Shaping a nanobody against a Nudix hydrolase domain

The target is a Nudix hydrolase domain-containing protein from Actinomycetes, and the binder is a 126-residue nanobody.

Target sequence: MPDATERNLVRKVVGYVLRDDRLLVFTHDDVPLEEAGIQVPAGSIERGEEPRDAAAREVLEETGVETRVVKELGIEHYDISPSRPEIHERHFFQLEPADADLPERWAAGEFSPSGSGAGARWTCWWLPIEHGHVLSAGFGARLGQLDLGRG

Starting binder: QVQLVESGGGSVQAGGSLRLSCAASGNISSLFVVGWFRQAPGKEREGVAALMPKLGKTYYADSVKGRFTVSLDNAKNTVYLQMNSLKPEDTALYYCAANRYGGRTGGGYDDAYDYWGQGTQVTVSA

The target's site spans a helix carrying Leu60 and Glu61, the loop after it, and a strand around Ala107 leading to Phe111. Numbering runs sequentially along each chain, not by an antibody scheme. Binder positions 32 and 33 lie in the CDR1 loop, 50 to 59 in CDR2, and 101 to 113 in CDR3. All structures and outcomes here are computed predictions, unverified by measurement.

Round 1 makes M52R+G102L+Y109Q. The binder's Met52 rests on target Phe111, Gly102 grazes target Gly64, and Tyr109 lies against target Gly115 and Arg121. Does the binder now attach better than the starting design?

Prediction: No, it attaches far less well. The model cannot place it reliably, so contacts offer no explanation.

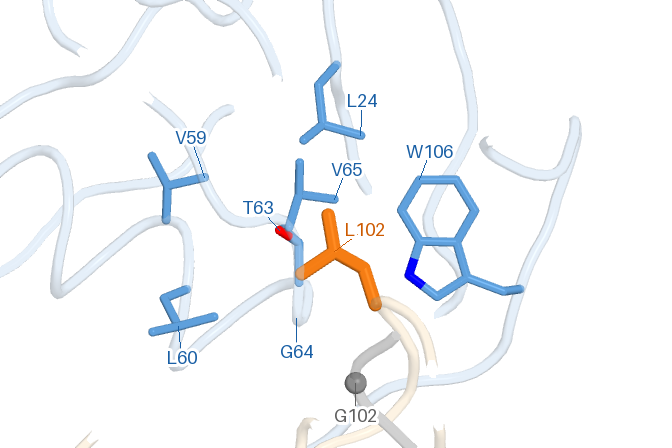
G102L near target Thr63, Gly64 and Trp106, with the variant laid onto the earlier pose; close-ups show old side chains gray, new ones orange and target residues blue. In every panel, a dashed line is a polar contact in that particular model; the text counts only contacts that most of the models share.

Round 2 makes Y59F+G102A+G103W. The binder's Tyr59 contacts target Phe111 and Pro113, Gly102 has only glancing contacts, and Gly103 shares a backbone hydrogen bond with target Ala107. Is this a worse binder than the best design so far?

Prediction: Yes, it binds far worse. No dependable pose emerges. Tryptophan may crowd the backbone pairing, though it is not tested alone.

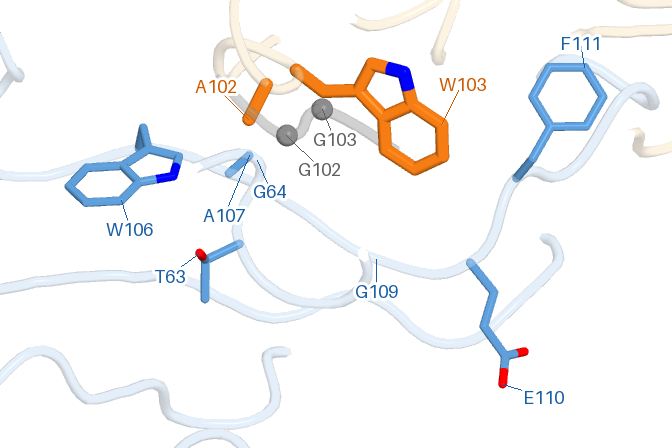
G103W and G102A near target Trp106 and Ala107.

Round 3 makes L55K+Y101V. The binder's Leu55 leans on target Leu60 and Glu61, while Tyr101 contacts target Leu102, Pro103 and Trp106. True or false: this variant would outperform the best design so far.

Prediction: False, it would fall far short. Its placement is uncertain, but giving up two large hydrophobic contacts could be costly.

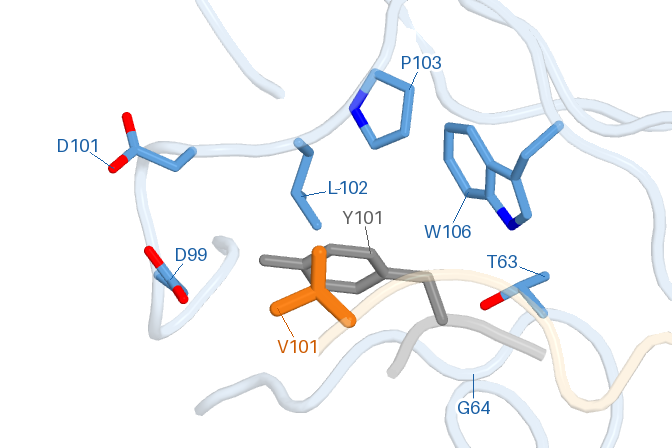
Y101V near target Leu102, Pro103 and Trp106.

Round 4 makes F32L+V33A. The binder's Phe32 sits against target Leu60 and Gly64, and Val33 against target Phe111. Does the pair sacrifice binding strength?

Prediction: No, strength improves, and both changes are kept. The smaller residues retain those partners while the binder shifts. Its Met52, Leu55 and Lys57 gain contacts on the target helix, although Tyr101 loses some of its own. Less bulk in CDR1 may let CDR2 settle closer.

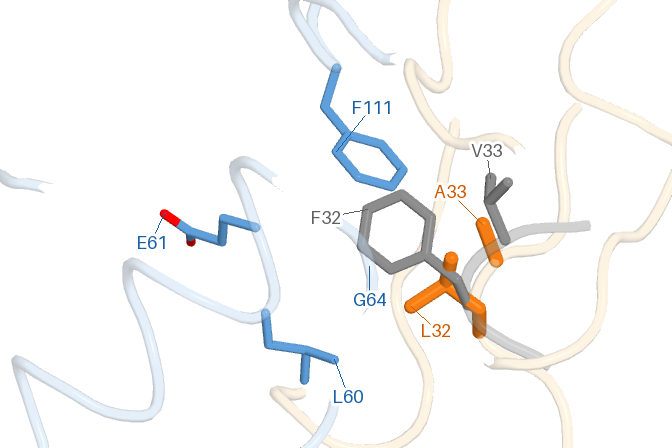
F32L and V33A near target Leu60, Gly64 and Phe111.

Round 5 makes M52R+Y109Q. The binder's Met52 now touches target Leu60, Glu61 and Phe111. Tyr109 contacts target Arg121 and hydrogen-bonds to the target's Gly115 backbone. Does the pair help the binder attach?

Prediction: No, it attaches far less well than the best design so far. Without a reliable pose, the cause is unclear.

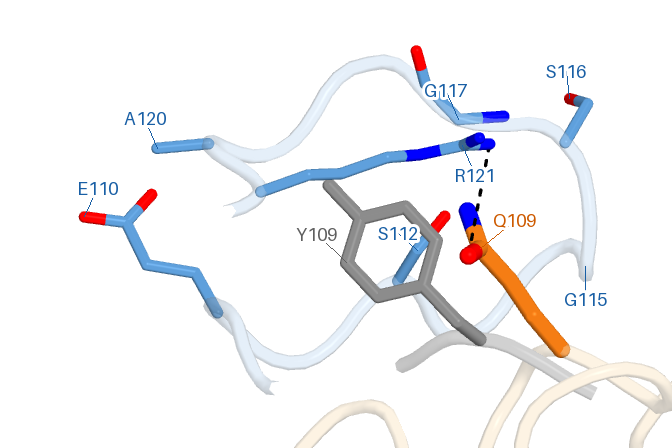
Y109Q near target Gly115 and Arg121.

Round 6 makes M52R+G106L+Y109Q. Besides the same Met52 and Tyr109, it replaces the binder's Gly106, which skims target Ala108 through Phe111. Is this binder worse than the best design so far?

Prediction: Yes, it binds far worse, again without a trustworthy pose. Adding Leu106 is not enough to rescue the pair.

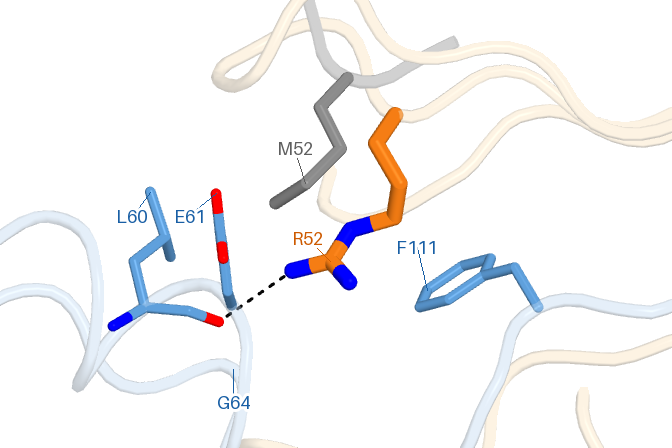
M52R near target Leu60, Glu61 and Phe111.

Round 7 makes T105G+Y109Q. The binder's Thr105 contacts target Thr63, Gly64 and Ala108 and pairs its backbone with target Ala107, while Tyr109 meets target Gly115 and Arg121. True or false: this variant would beat the best design so far.

Prediction: False, it would underperform. The binder shifts, and both new residues merely brush the target. Two attachment points disappear with little to replace them, which probably loosens CDR3.

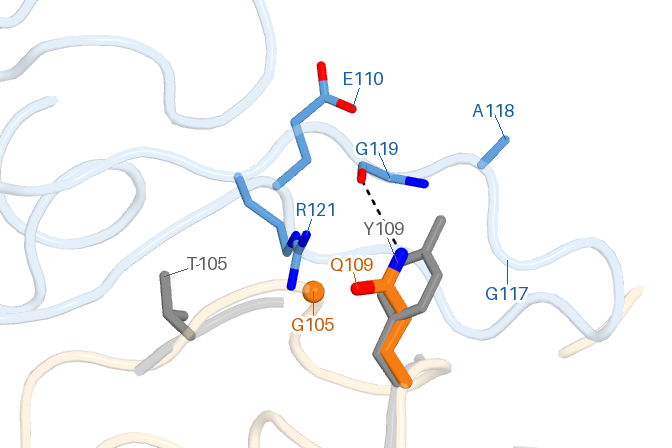
T105G and Y109Q near target Glu110 and Arg121, with the old binder laid onto the new pose.

Round 8 makes A50R+Y109D. The binder's Ala50 hardly reaches target Phe111, and Tyr109 lies against target Arg121. Does binding strength suffer?

Prediction: Yes, it drops sharply. Aspartate could in principle pair with that arginine, but no credible pose supports this or explains the loss.

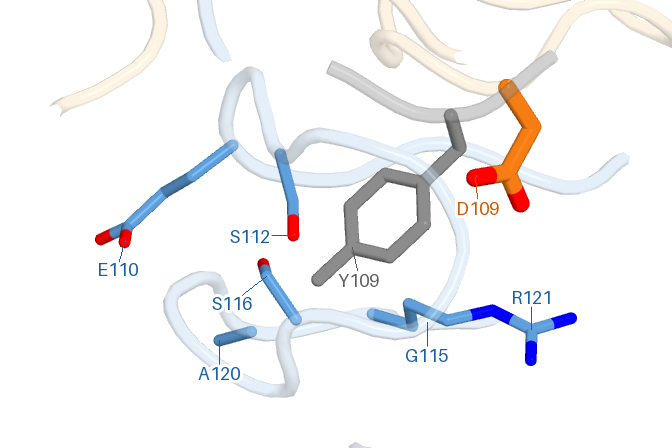
Y109D near target Gly115 and Arg121.

Round 9 makes L32Q+L55M+Y59K. The binder's Leu32 touches target Leu60 and Gly64, and Leu55 lines the target helix. Tyr59 hydrogen-bonds to target Glu61 and contacts Phe111. Does this variant attach better than the best design so far?

Prediction: No, it attaches less well. Gln32 hydrogen-bonds to the target's Leu60 backbone and Met55 keeps the helix contacts, but Lys59 lacks the bond to Glu61. The pose shifts, and the binder's Lys57 loses a salt bridge to target Glu46. A weaker CDR2 hold may outweigh the gains.

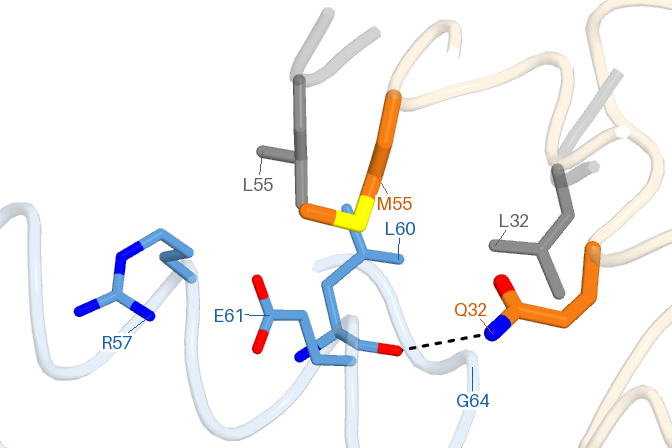
L55M and L32Q near target Arg57, Leu60, Glu61 and Gly64.

Round 10 makes G102L+T105G+G106L. The binder's Gly102 and Gly106 only graze the target, while Thr105 contacts target Thr63, Gly64 and Ala108 and bonds to the Ala107 backbone. Is this a worse binder than the best design so far?

Prediction: No, it binds better, and all three changes carry forward. Leu102 nestles against target Gly64, Pro103 and Trp106. Leu106 covers target Thr63, Ala108 and Phe111 and makes backbone hydrogen bonds with target Ala107 and Gly109. It seems to take over threonine's role, with Gly105 perhaps making room, but the credit belongs to the set.

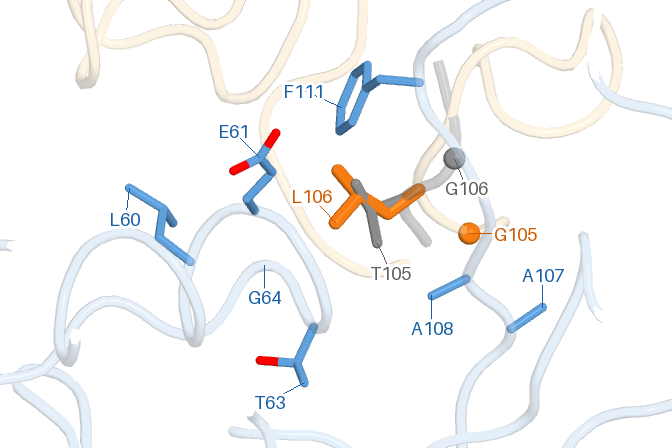
G106L and T105G near target Thr63, Ala107, Ala108 and Phe111.

Round 11 makes A50W+M52I+K54L. The binder's Ala50 is just within reach of target Phe111, Met52 spans target Leu60, Glu61 and Phe111, and Lys54 forms a salt bridge with target Glu66. True or false: this variant would outdo the best design so far.

Prediction: False, it would do far worse. Trp50 reaches Phe111, but binder positions 33 and 52 lose it, and Leu54 cannot form the salt bridge. The added hydrophobic bulk apparently displaces useful contacts.

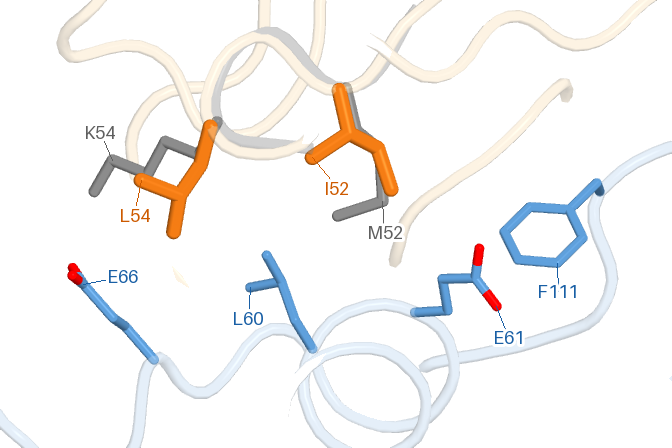
M52I and K54L near target Leu60, Glu61, Glu66 and Phe111.

Round 12 makes A33V+A50R+G108R. The binder's Ala33 rests on target Phe111, Ala50 grazes it, and Gly108 pairs its backbone with target Glu110. Is strength sacrificed?

Prediction: Yes, strength is lost. Arg50 contacts Phe111 and Arg108 forms a salt bridge with target Asp29. However, the binder shifts, its residues 33 and 52 leave Phe111, and backbone bonds to target Gly109 and Glu110 vanish. The new contacts probably cannot repay those losses.

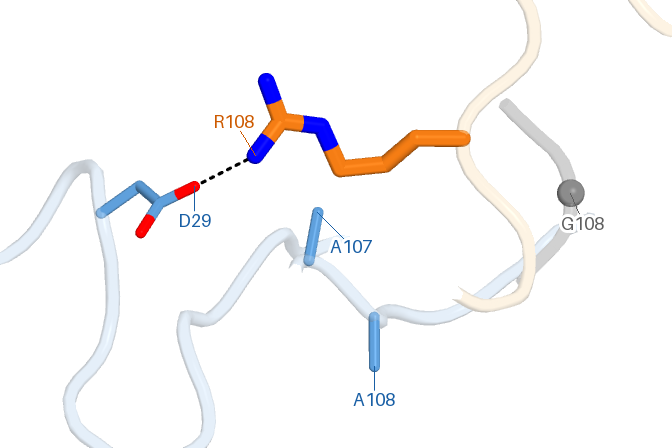
G108R near target Asp29, Ala107 and Ala108, with the old binder laid onto the new pose.

Round 13 makes L32Y+G107H. The binder's Leu32 now only brushes target Leu60 and Gly64, and Gly107 skims target Gly109 through Phe111. Does the pair improve attachment over the best design so far?

Prediction: No, the binder attaches far less well and has no reliable pose. Light contact need not mean there is room for a ring.

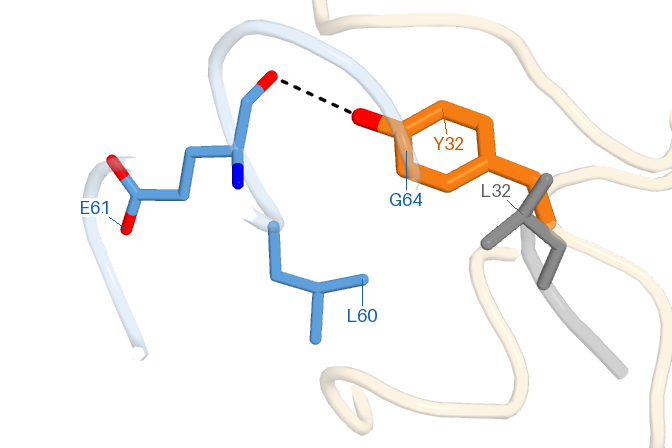
L32Y near target Leu60, Glu61 and Gly64.

Round 14 makes Y59L+G105S+L106Y. The binder's Tyr59 contacts target Glu61 and Phe111, Gly105 grazes target Ala107, and Leu106 sits between target Thr63 and Phe111. Is this binder worse than the best design so far?

Prediction: Yes, it binds far worse. Tyr106 hydrogen-bonds to the target helix backbone but gives up Phe111 and the bond to target Gly109. Leu59 loses Glu61, and Ser105 adds little. Tyrosine may fit this space less well than leucine.

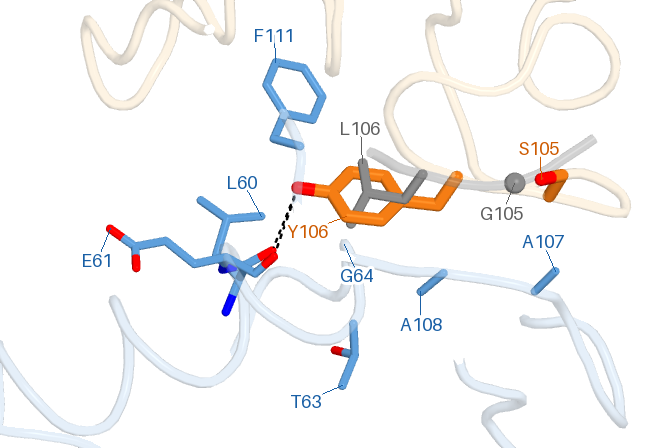
L106Y and G105S near target Leu60, Thr63, Ala107 and Phe111.

Round 15 makes M52L+Y113F. The binder's Met52 touches target Leu60, Glu61 and Phe111, and Tyr113 scarcely meets Phe111. True or false: this variant would outperform the best design so far.

Prediction: False, it would trail far behind, with no dependable pose to show why. Leucine, like the isoleucine tried earlier, may lack methionine's reach.

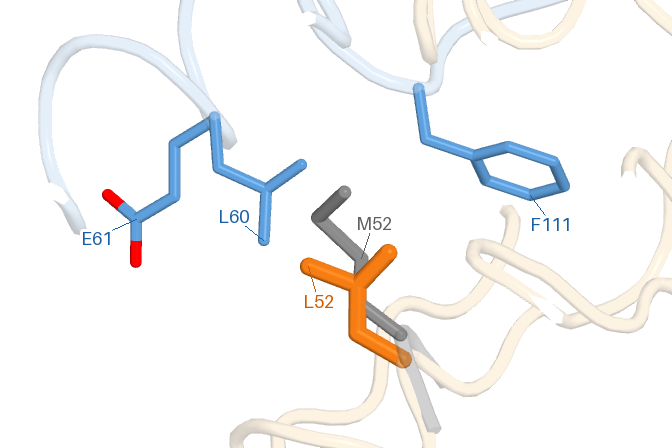
M52L near target Leu60, Glu61 and Phe111.

Round 16 makes Y59S+G108E+Y109V. The binder's Tyr59 links target Glu61 and Phe111, Gly108 bonds to the target's Glu110 backbone, and Tyr109 contacts target Ala108, Gly109 and Arg121. Does this sacrifice strength?

Prediction: Yes, a great deal. Ser59 hydrogen-bonds to the target's Phe111 backbone, but neither Glu108 nor Val109 holds a lasting contact. Releasing this end of CDR3 probably contributes.

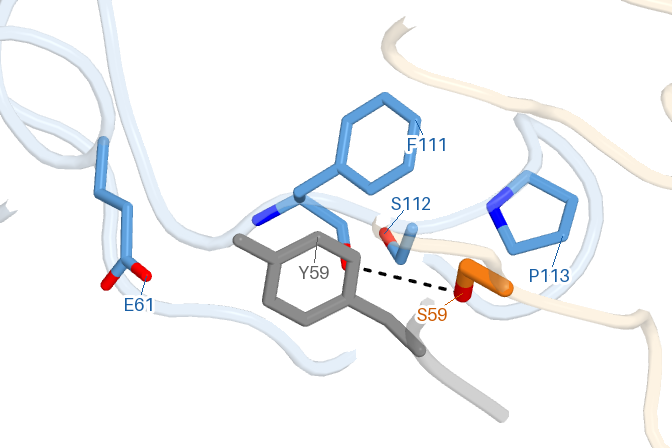
Y59S near target Glu61, Phe111, Ser112 and Pro113.

Round 17 makes M52R+Y109Q. The binder's Met52 contacts target Leu60, Glu61 and Phe111, and Tyr109 contacts target Ala108, Gly109 and Arg121. Does the binder attach better than the best design so far?

Prediction: Yes, it attaches better, and both changes stay. Arg52 keeps Phe111 and hydrogen-bonds to the backbone of target Leu60 and Glu61, while Gln109 retains Arg121. Arginine likely suits the exposed carbonyl oxygens near the helix end. The same pair fares badly in round 5, so its value depends on G102L+T105G+G106L, which may steady CDR3.

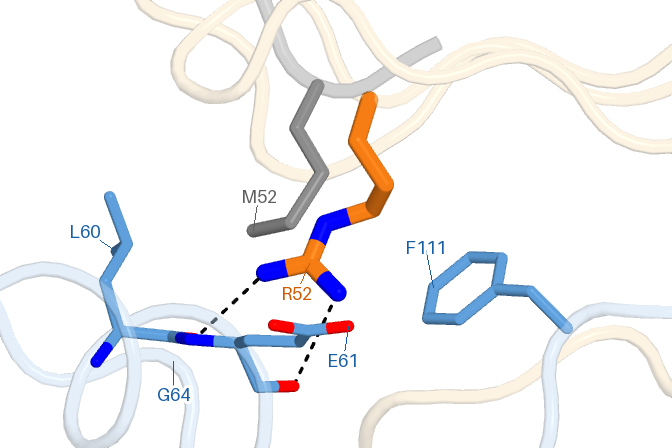
M52R near target Leu60, Glu61, Gly64 and Phe111.

The best design overall carries F32L+V33A+M52R+G102L+T105G+G106L+Y109Q. It has a confidently modelled interface and is predicted to bind far better than the start.

Final binder: QVQLVESGGGSVQAGGSLRLSCAASGNISSLLAVGWFRQAPGKEREGVAALRPKLGKTYYADSVKGRFTVSLDNAKNTVYLQMNSLKPEDTALYYCAANRYLGRGLGGQDDAYDYWGQGTQVTVSA

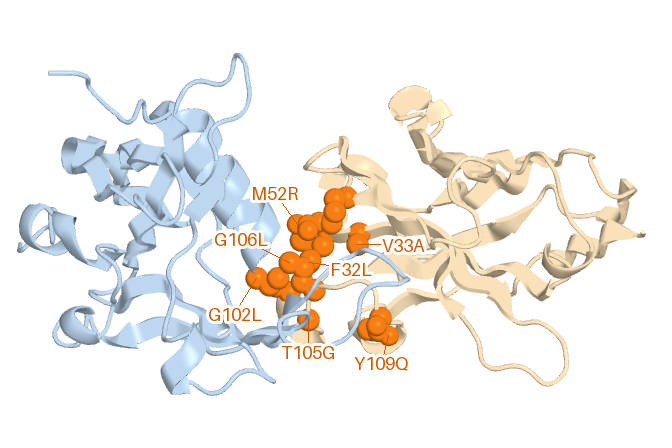
The final complex, with the target pale blue, the binder pale orange and side chains that differ from the start as orange spheres.

The predictions favor surrounding target Phe111 with a small Ala33, a long Arg52, an aromatic Tyr59 and an aliphatic Leu106. They favor leucine at binder position 102 against target Pro103 and Trp106, and at 55 against the helix. Lysines at binder positions 54 and 57 complement target Glu66, Glu46 and Glu61. Binder residues 106 and 108 pair backbones with target Ala107, Gly109 and Glu110, with flexible glycines at 105, 107 and 108 in the best design.

The predictions disfavor bulk at binder position 50, shorter branched residues at 52, and trading backbone pairing or salt bridges for new contacts, although each of these comes from changes made in groups. They favor Arg52 with Gln109 only once the leucine-bearing CDR3 is in place.